User: The target is small ribosomal subunit protein bS20 from Methylibium petroleiphilum.

Target sequence: MATSSKVKKSVRIASGRKRVRQDVRLNAANTSLRSKFRTAIKGVLKAVATGDKAKAGETFKSAQKVIDSIADKGLFHKNKAARYKSRLSAKIKALAA

Starting minibinder: EIEQLKFEIKILKKLQKAAVKLDEKADKAMDEIEKSGGVDKERLKEIQEIYESFSKRALDVIFSLHQEIAILEVELELAKAAEAAKNN

Co-folded model of the target and the binder:
């Protein structure tokens, strides 16, 4: 039976990895894919809310690239990407001009 | 150290794949209900809202796992570089 080394260094520091991990998180900053996705969707919805169809269409082009990138990474299926694009496109199409 | 980081990355990738599959199953189930035409319109709307809530949370988990994996992959590369320097 392998005896657990319960106190190999726990009294002083649990792990130097914990400090390095925190530093990496601080440096890996806010270009996260979650941020890009939320910003892209919010940007289209904001443009739709203003009623500016031309701006909503322009913003939609950028959002499509982000949505497609997420699907390409395997983070959701291509059918989900198509669903997002279809729903956003429908909201833009519903604008009066 | 390096082996711990590799193990953590492996487990998080498995969790991410499981979350992606679960979200895909929910998508397919929703597509089936929408196509069936046999569900009351008000009930379909309620189910749609539950599905949207579920999918939003699943994506949040998926994005969180993606970011943690990316962070650990950086830590792994730093640990490998440090070990290589000691072995020179």
């Amino acid at each position: 039976m392998a005896t657990s080394s319960k106190v190999k260094k726990s009294v002083r520091i649990a792990s130097g990895r914990k400090r390095v991990r925190q530093d990496v998180r601080l440096n890996a900053a806010n270009t996260s894919l979650r941020s890009k996705f939320r910003t892209a969707i919010k940007g289209v919805l904001k443009a739709v809310a203003t009623g500016d169809k031309a701006k909503a269409g322009e913003t939609f082009k950028s959002a499509q690239k982000v949505i497609d990138s997420i699907a390409d990474k395997g983070l959701f299926h291509k059918n989900k990407a198509a669903r997002y694009k279809s729903r956003l496109s429908a909201k833009i199409k519903a604008l009066a001009a | 150290e390096i082996e711990q980081l590799k193990f953590e990355i492996k487990i998080l990738k498995k969790l991410q794949k499981a979350a992606v599959k679960l979200d895909e199953k929910a998508d397919k189930a929703m597509d089936e209900i929408e196509k069936s035409g046999g569900v009351d319109k008000e009930r379909l709307k309620e189910i749609q809202e539950i599905y949207e809530s579920f999918s939003k949370r699943a994506l949040d988990v998926i994005f969180s796992l993606h970011q943690e994996i990316a962070i650990l992959e950086v830590e792994l590369e730093l640990a490998k570089a440090a070990e290589a320097a000691k072995n020179n």

How does this design sit on the target?

Model: Its two helices lie against a surface rich in arginine and lysine. On helix 2, binder L59 and F63 cover a hydrophobic patch that includes target L33, F37, I70, L75 and F76. Acidic side chains from both helices form salt bridges around it, with partners including target R21, R34, K80 and R83. All structures and changes in binding here come from computation, not experiment.

User: What happens with F63L and I71K?

Model: Both are on helix 2. F63 nestles among target L33, R34, F37, I70 and L75, while I71 rests on target V24 and R25. The variant shows a large predicted loss and cannot be placed reliably on the target. Leucine may underfill the patch, or lysine may be repelled by nearby arginines.

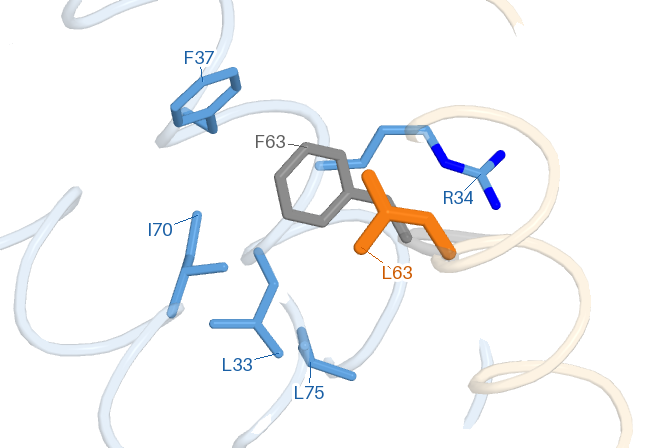
F63L beside target L33, R34, F37, I70 and L75, with the old side chain gray, the new one orange and target residues blue. Each close-up shows one of several predicted models, with close polar atoms joined by dashes; only those that persist from model to model count as bonds in the text.

User: And S55D?

Model: S55, on helix 2, hydrogen-bonds to target K80. The variant outperforms the starting design in silico and becomes the parent. D55 makes a salt bridge with target K80 and a hydrogen bond to Y84, so a short carboxylate probably suits both neighbors at once.

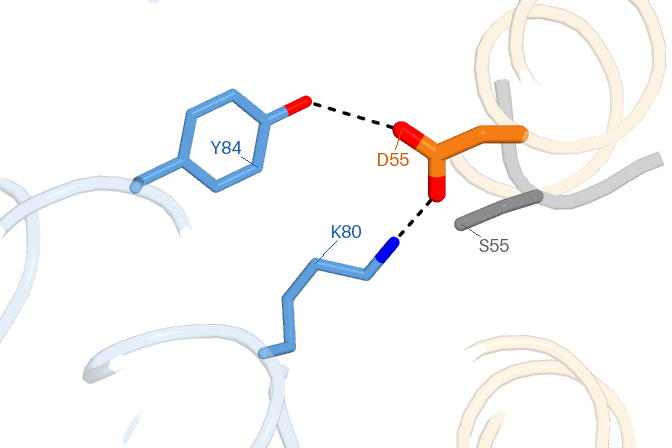
S55D with target K80 and Y84.

User: What about D55Y with L78Y?

Model: D55 holds target K80 and Y84, and L78, far along helix 2, touches target V20. This variant is expected to be a much weaker binder, and its position is uncertain. Losing the salt bridge is a plausible cause, though either tyrosine might also crowd the interface.

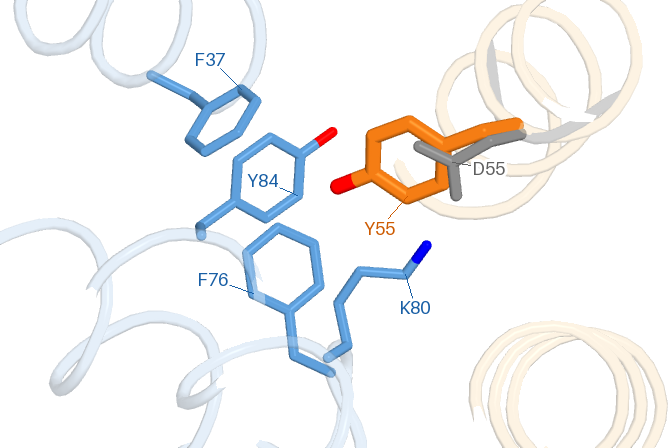
D55Y overlaid on the parent's pose, with target F37, F76, K80 and Y84.

User: How do V20F and E75D fare?

Model: Binder V20, on helix 1, contacts target L75. E75, on helix 2, pairs with target R17 and R21 and lies against target V20. The variant is inferior by the score. F20 reaches target G74, L75 and F76, but the binder shifts and D75 pairs with target R25 instead. Binder E24, E68 and I71 lose contacts with target H77, R25 and V24, respectively, which may outweigh the additions.

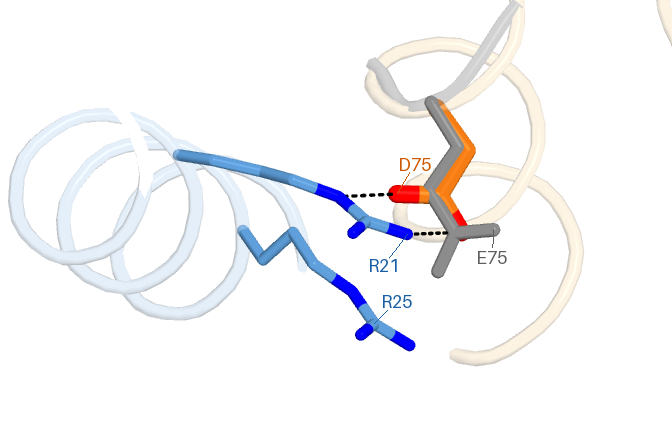
E75D near target R21 and R25, with the parent overlaid on the variant's pose.

User: What does Q67F do?

Model: Q67, on helix 2, sits against target A28. The mutation brings a large predicted loss, leaving no dependable model of the complex. A rigid aromatic ring may be too bulky for this spot.

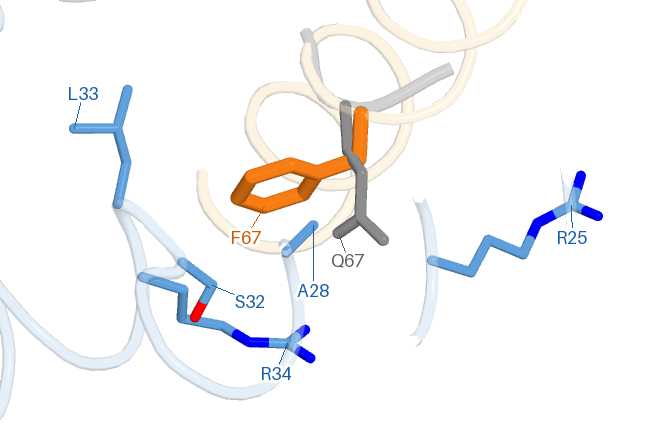
Q67F overlaid on the parent's pose, with target R25, A28, S32, L33 and R34.

User: And H66N with E68Q?

Model: On helix 2, H66 leans on target L33 and L75, and E68 forms a salt bridge with target R25. The variant underperforms in silico. N66 keeps only target L75, and Q68 has no lasting partner. The binder moves, gaining a bridge from its D60 to target R38 but losing packing against target R21, V24 and F76. Both reduced coverage and the missing charge could contribute.

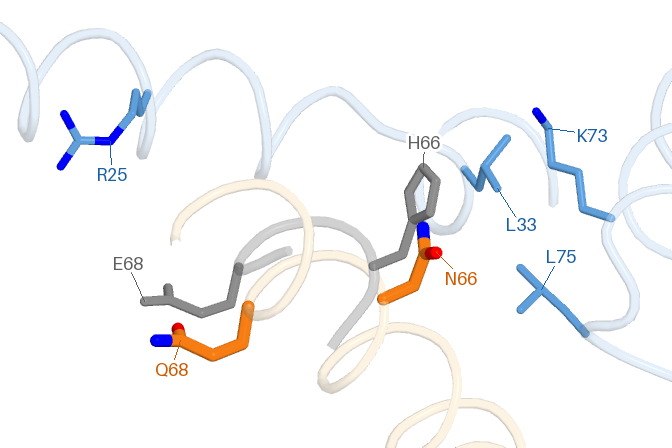
H66N and E68Q with target R25, L33, K73 and L75.

User: What comes of L59R?

Model: L59, on helix 2, lies against the rings of target F76 and Y84. The variant is far inferior by the score, with no convincing placement. Arginine probably fits poorly because it brings positive charge into a hydrophobic site beside target K80.

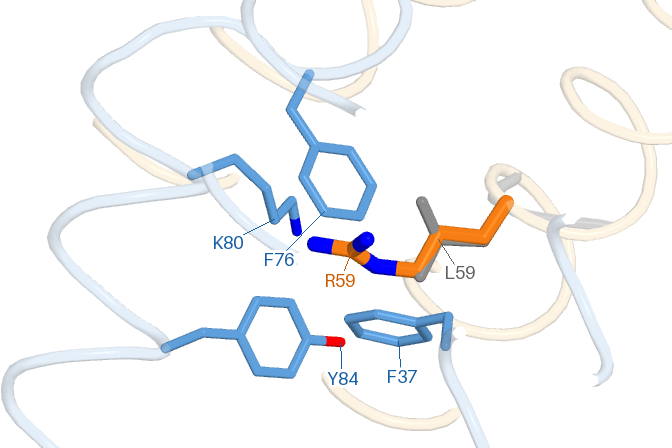
L59R overlaid on the parent's pose, with target F37, F76, K80 and Y84.

User: How about Y51D?

Model: Y51, on helix 2, hydrogen-bonds to target K80. The result is a predicted loss. D51 only grazes target R87, although binder D27 gains a bridge to target R83. Aspartate seems too short to replace tyrosine's bond, despite its complementary charge.

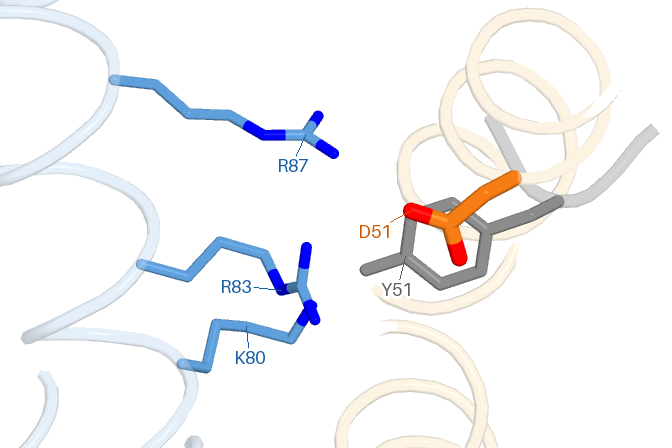
Y51D with target K80, R83 and R87.

User: And D27E together with Y51E?

Model: D27, on helix 1, forms a salt bridge with target K80, the lysine that Y51 also holds. The variant is expected to be a weaker binder. E27 bridges target K80 and R83 and touches N79, but E51 hardly reaches K80. Loss of the tyrosine is the likelier cause, given Y51D, though D27E is not assessed alone.

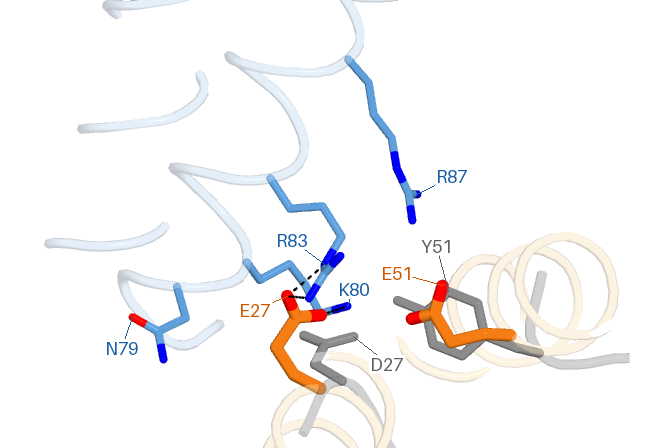
D27E and Y51E with target N79, K80, R83 and R87.

User: What if S64A accompanies Q67F?

Model: In the parent, S64 on helix 2 brushes target R34, and Q67 meets target A28. The pair underperforms heavily in silico and yields no trustworthy pose. Q67F does the same alone, so the phenylalanine is probably enough to explain it.

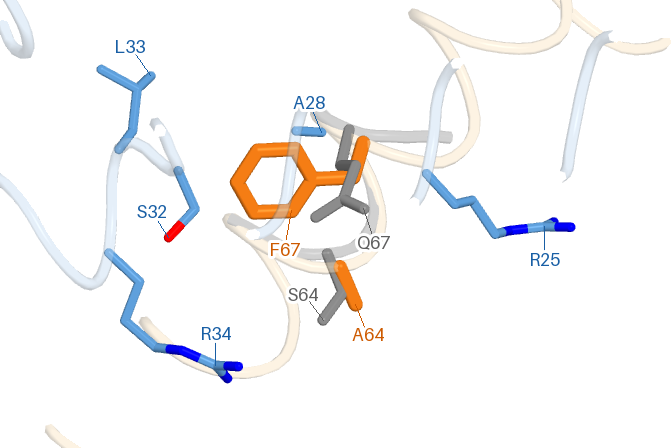
Q67F and S64A overlaid on the parent's pose, with target R25, A28, S32, L33 and R34.

User: What about E24S and I62L?

Model: E24, on helix 1, rests on target H77 and hydrogen-bonds to it, while I62, on helix 2, contacts target L75. The variant is superior by the score, and both mutations join S55D in the parent. S24 still touches target H77, L62 only skims target L75 and F76, and binder V20 loses its packing on L75. These contacts do not explain the gain, and neither mutation can be credited alone.

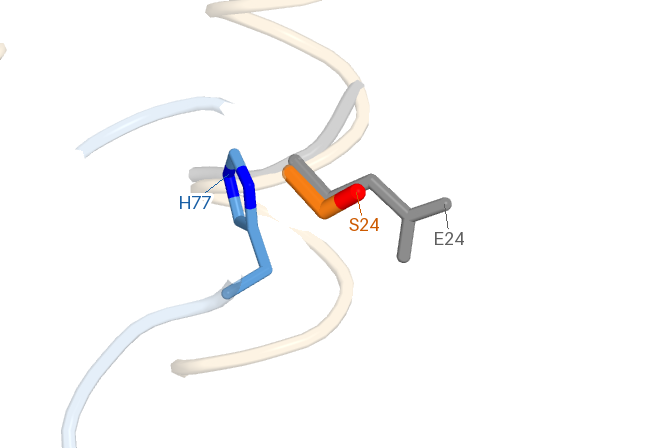
E24S beside target H77, with the previous parent overlaid on the variant's pose.

User: And E1M with Q67E?

Model: E1, at the binder's N-terminus, has no stable contact, and Q67 now lightly touches target A28 and S32. This is a predicted gain, and both mutations carry forward. M1 also has no partner, while E67 forms a salt bridge with target R34, and binder D60 loses a backbone hydrogen bond with that arginine. The new bridge is a plausible reason, although the two mutations are not separated.

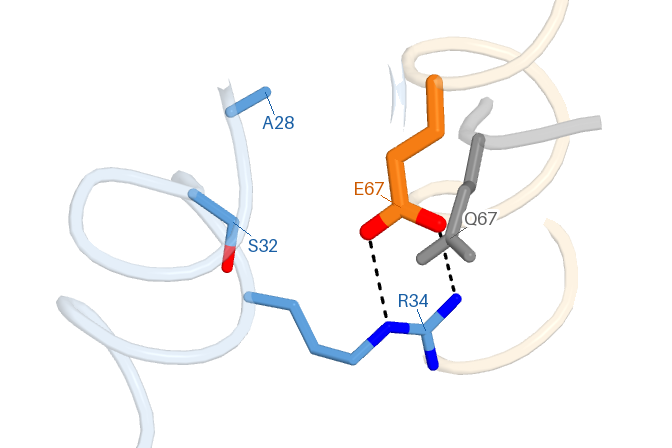
Q67E with target A28, S32 and R34.

User: How do V20I and L62I compare?

Model: Binder V20 makes only glancing contact with target G74 through H77, as L62 does with target L75 and F76. The variant is inferior to the parent by the score. Both isoleucines settle against target L75, and binder D60 and F63 gain contacts with target R38 and F76, respectively. The added contacts leave the loss unexplained.

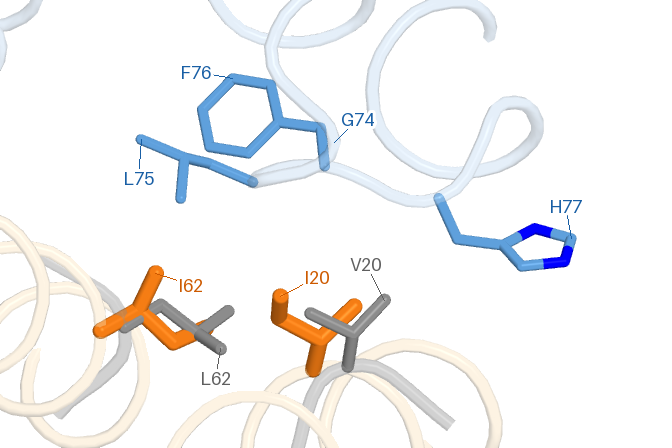
V20I and L62I with target G74, L75, F76 and H77.

User: What happens with Y51F and L62E?

Model: Y51 bonds to target K80, and L62 sits at the edge of target L75 and F76. The variant is expected to be a far weaker binder. F51 lies on target R83, while E62 bridges to target K80. Contacts appear with target A28, S32 and R38, and binder D27 stops packing against target R83. Removing tyrosine's hydroxyl, placing a charge beside hydrophobic residues, or both may be responsible.

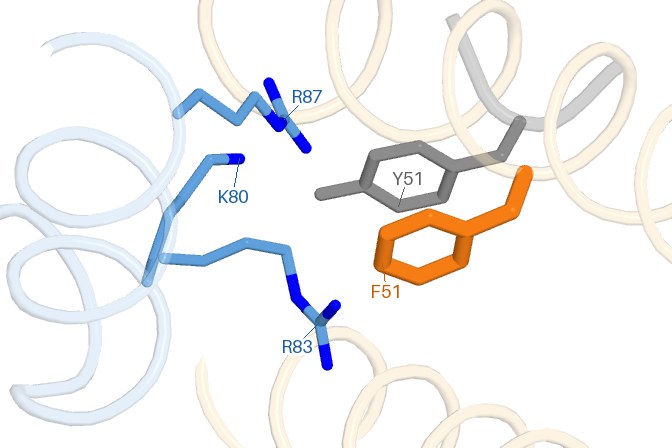
Y51F with target K80, R83 and R87.

User: And E67G?

Model: E67 pairs with target R34. Replacing it gives a large predicted loss, and G67 has no persistent contact. This supports a role for the salt bridge, although glycine may also destabilize helix 2.

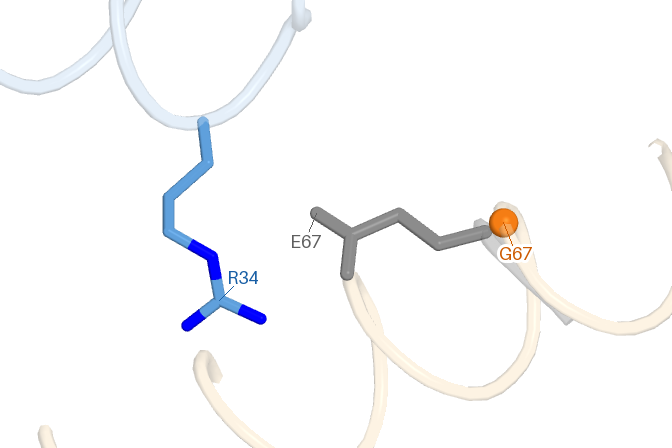
E67G with target R34.

User: What does D27Q do?

Model: D27 lies against target K80 and R83, forming a salt bridge with the lysine. The variant underperforms in silico. Q27 keeps that packing and hydrogen-bonds to the backbone of target N79 and K80, but the bridge is gone. Binder Y51 also loses its bond to target K80, and binder L59 its contact with target Y84. Neutral hydrogen bonds apparently do not replace the charge here.

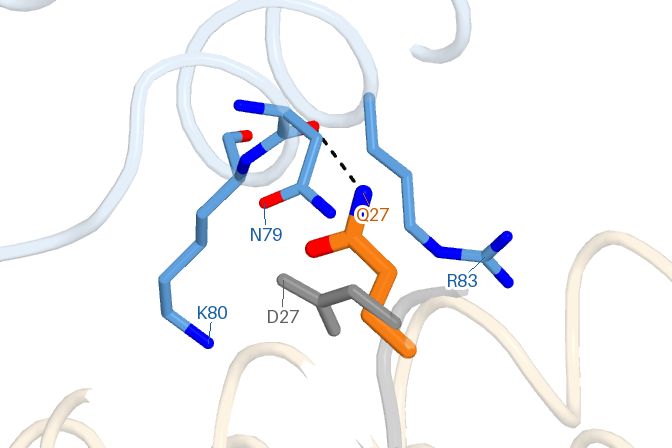
D27Q with target N79, K80 and R83.

User: Which design comes out best overall?

Model: The one carrying E1M, E24S, S55D, I62L and Q67E. It is far superior to the start by the score, and its interface is predicted with confidence.

Final sequence: MIEQLKFEIKILKKLQKAAVKLDSKADKAMDEIEKSGGVDKERLKEIQEIYESFDKRALDVLFSLHEEIAILEVELELAKAAEAAKNN

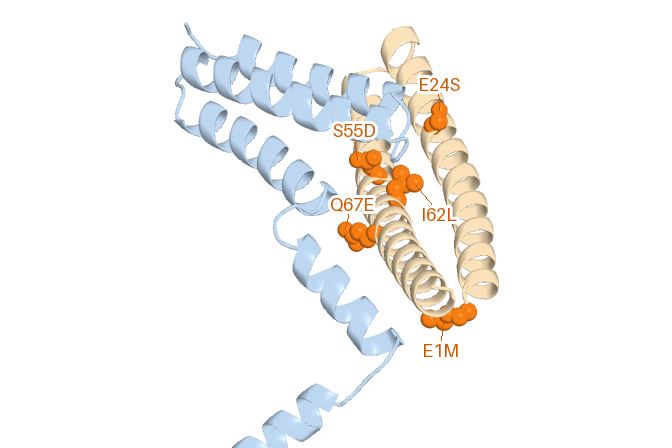
The whole final complex, with the target pale blue, the binder pale orange and side chains that differ from the start as orange spheres.

User: So what does this target want from a binder?

Model: The predictions favor a hydrophobic center ringed by well-placed acids. Binder L59 and aromatic F63, flanked by H66, cover the patch around target L33, F37, L75 and F76. Target K80 is held by binder D23, D27 and D55 and the hydroxyl of Y51, with single mutations supporting the last three. Glutamate at binder position 67 suits target R34. Farther out, binder D31 and E34 meet target R83, and binder E75 meets target R17 and R21, though their individual contributions are untested.

The predictions disfavor arginine at binder position 59, phenylalanine or glycine at 67, neutralizing D27 and replacing Y51. Shrinking F63, or putting tyrosine at 55, glutamate at 62 or lysine at 71, also looks risky, on evidence from paired mutations only. Extra negative charge or extra contacts do not by themselves bring a predicted gain: an acid appears to help when it reaches its partner without displacing a useful interaction.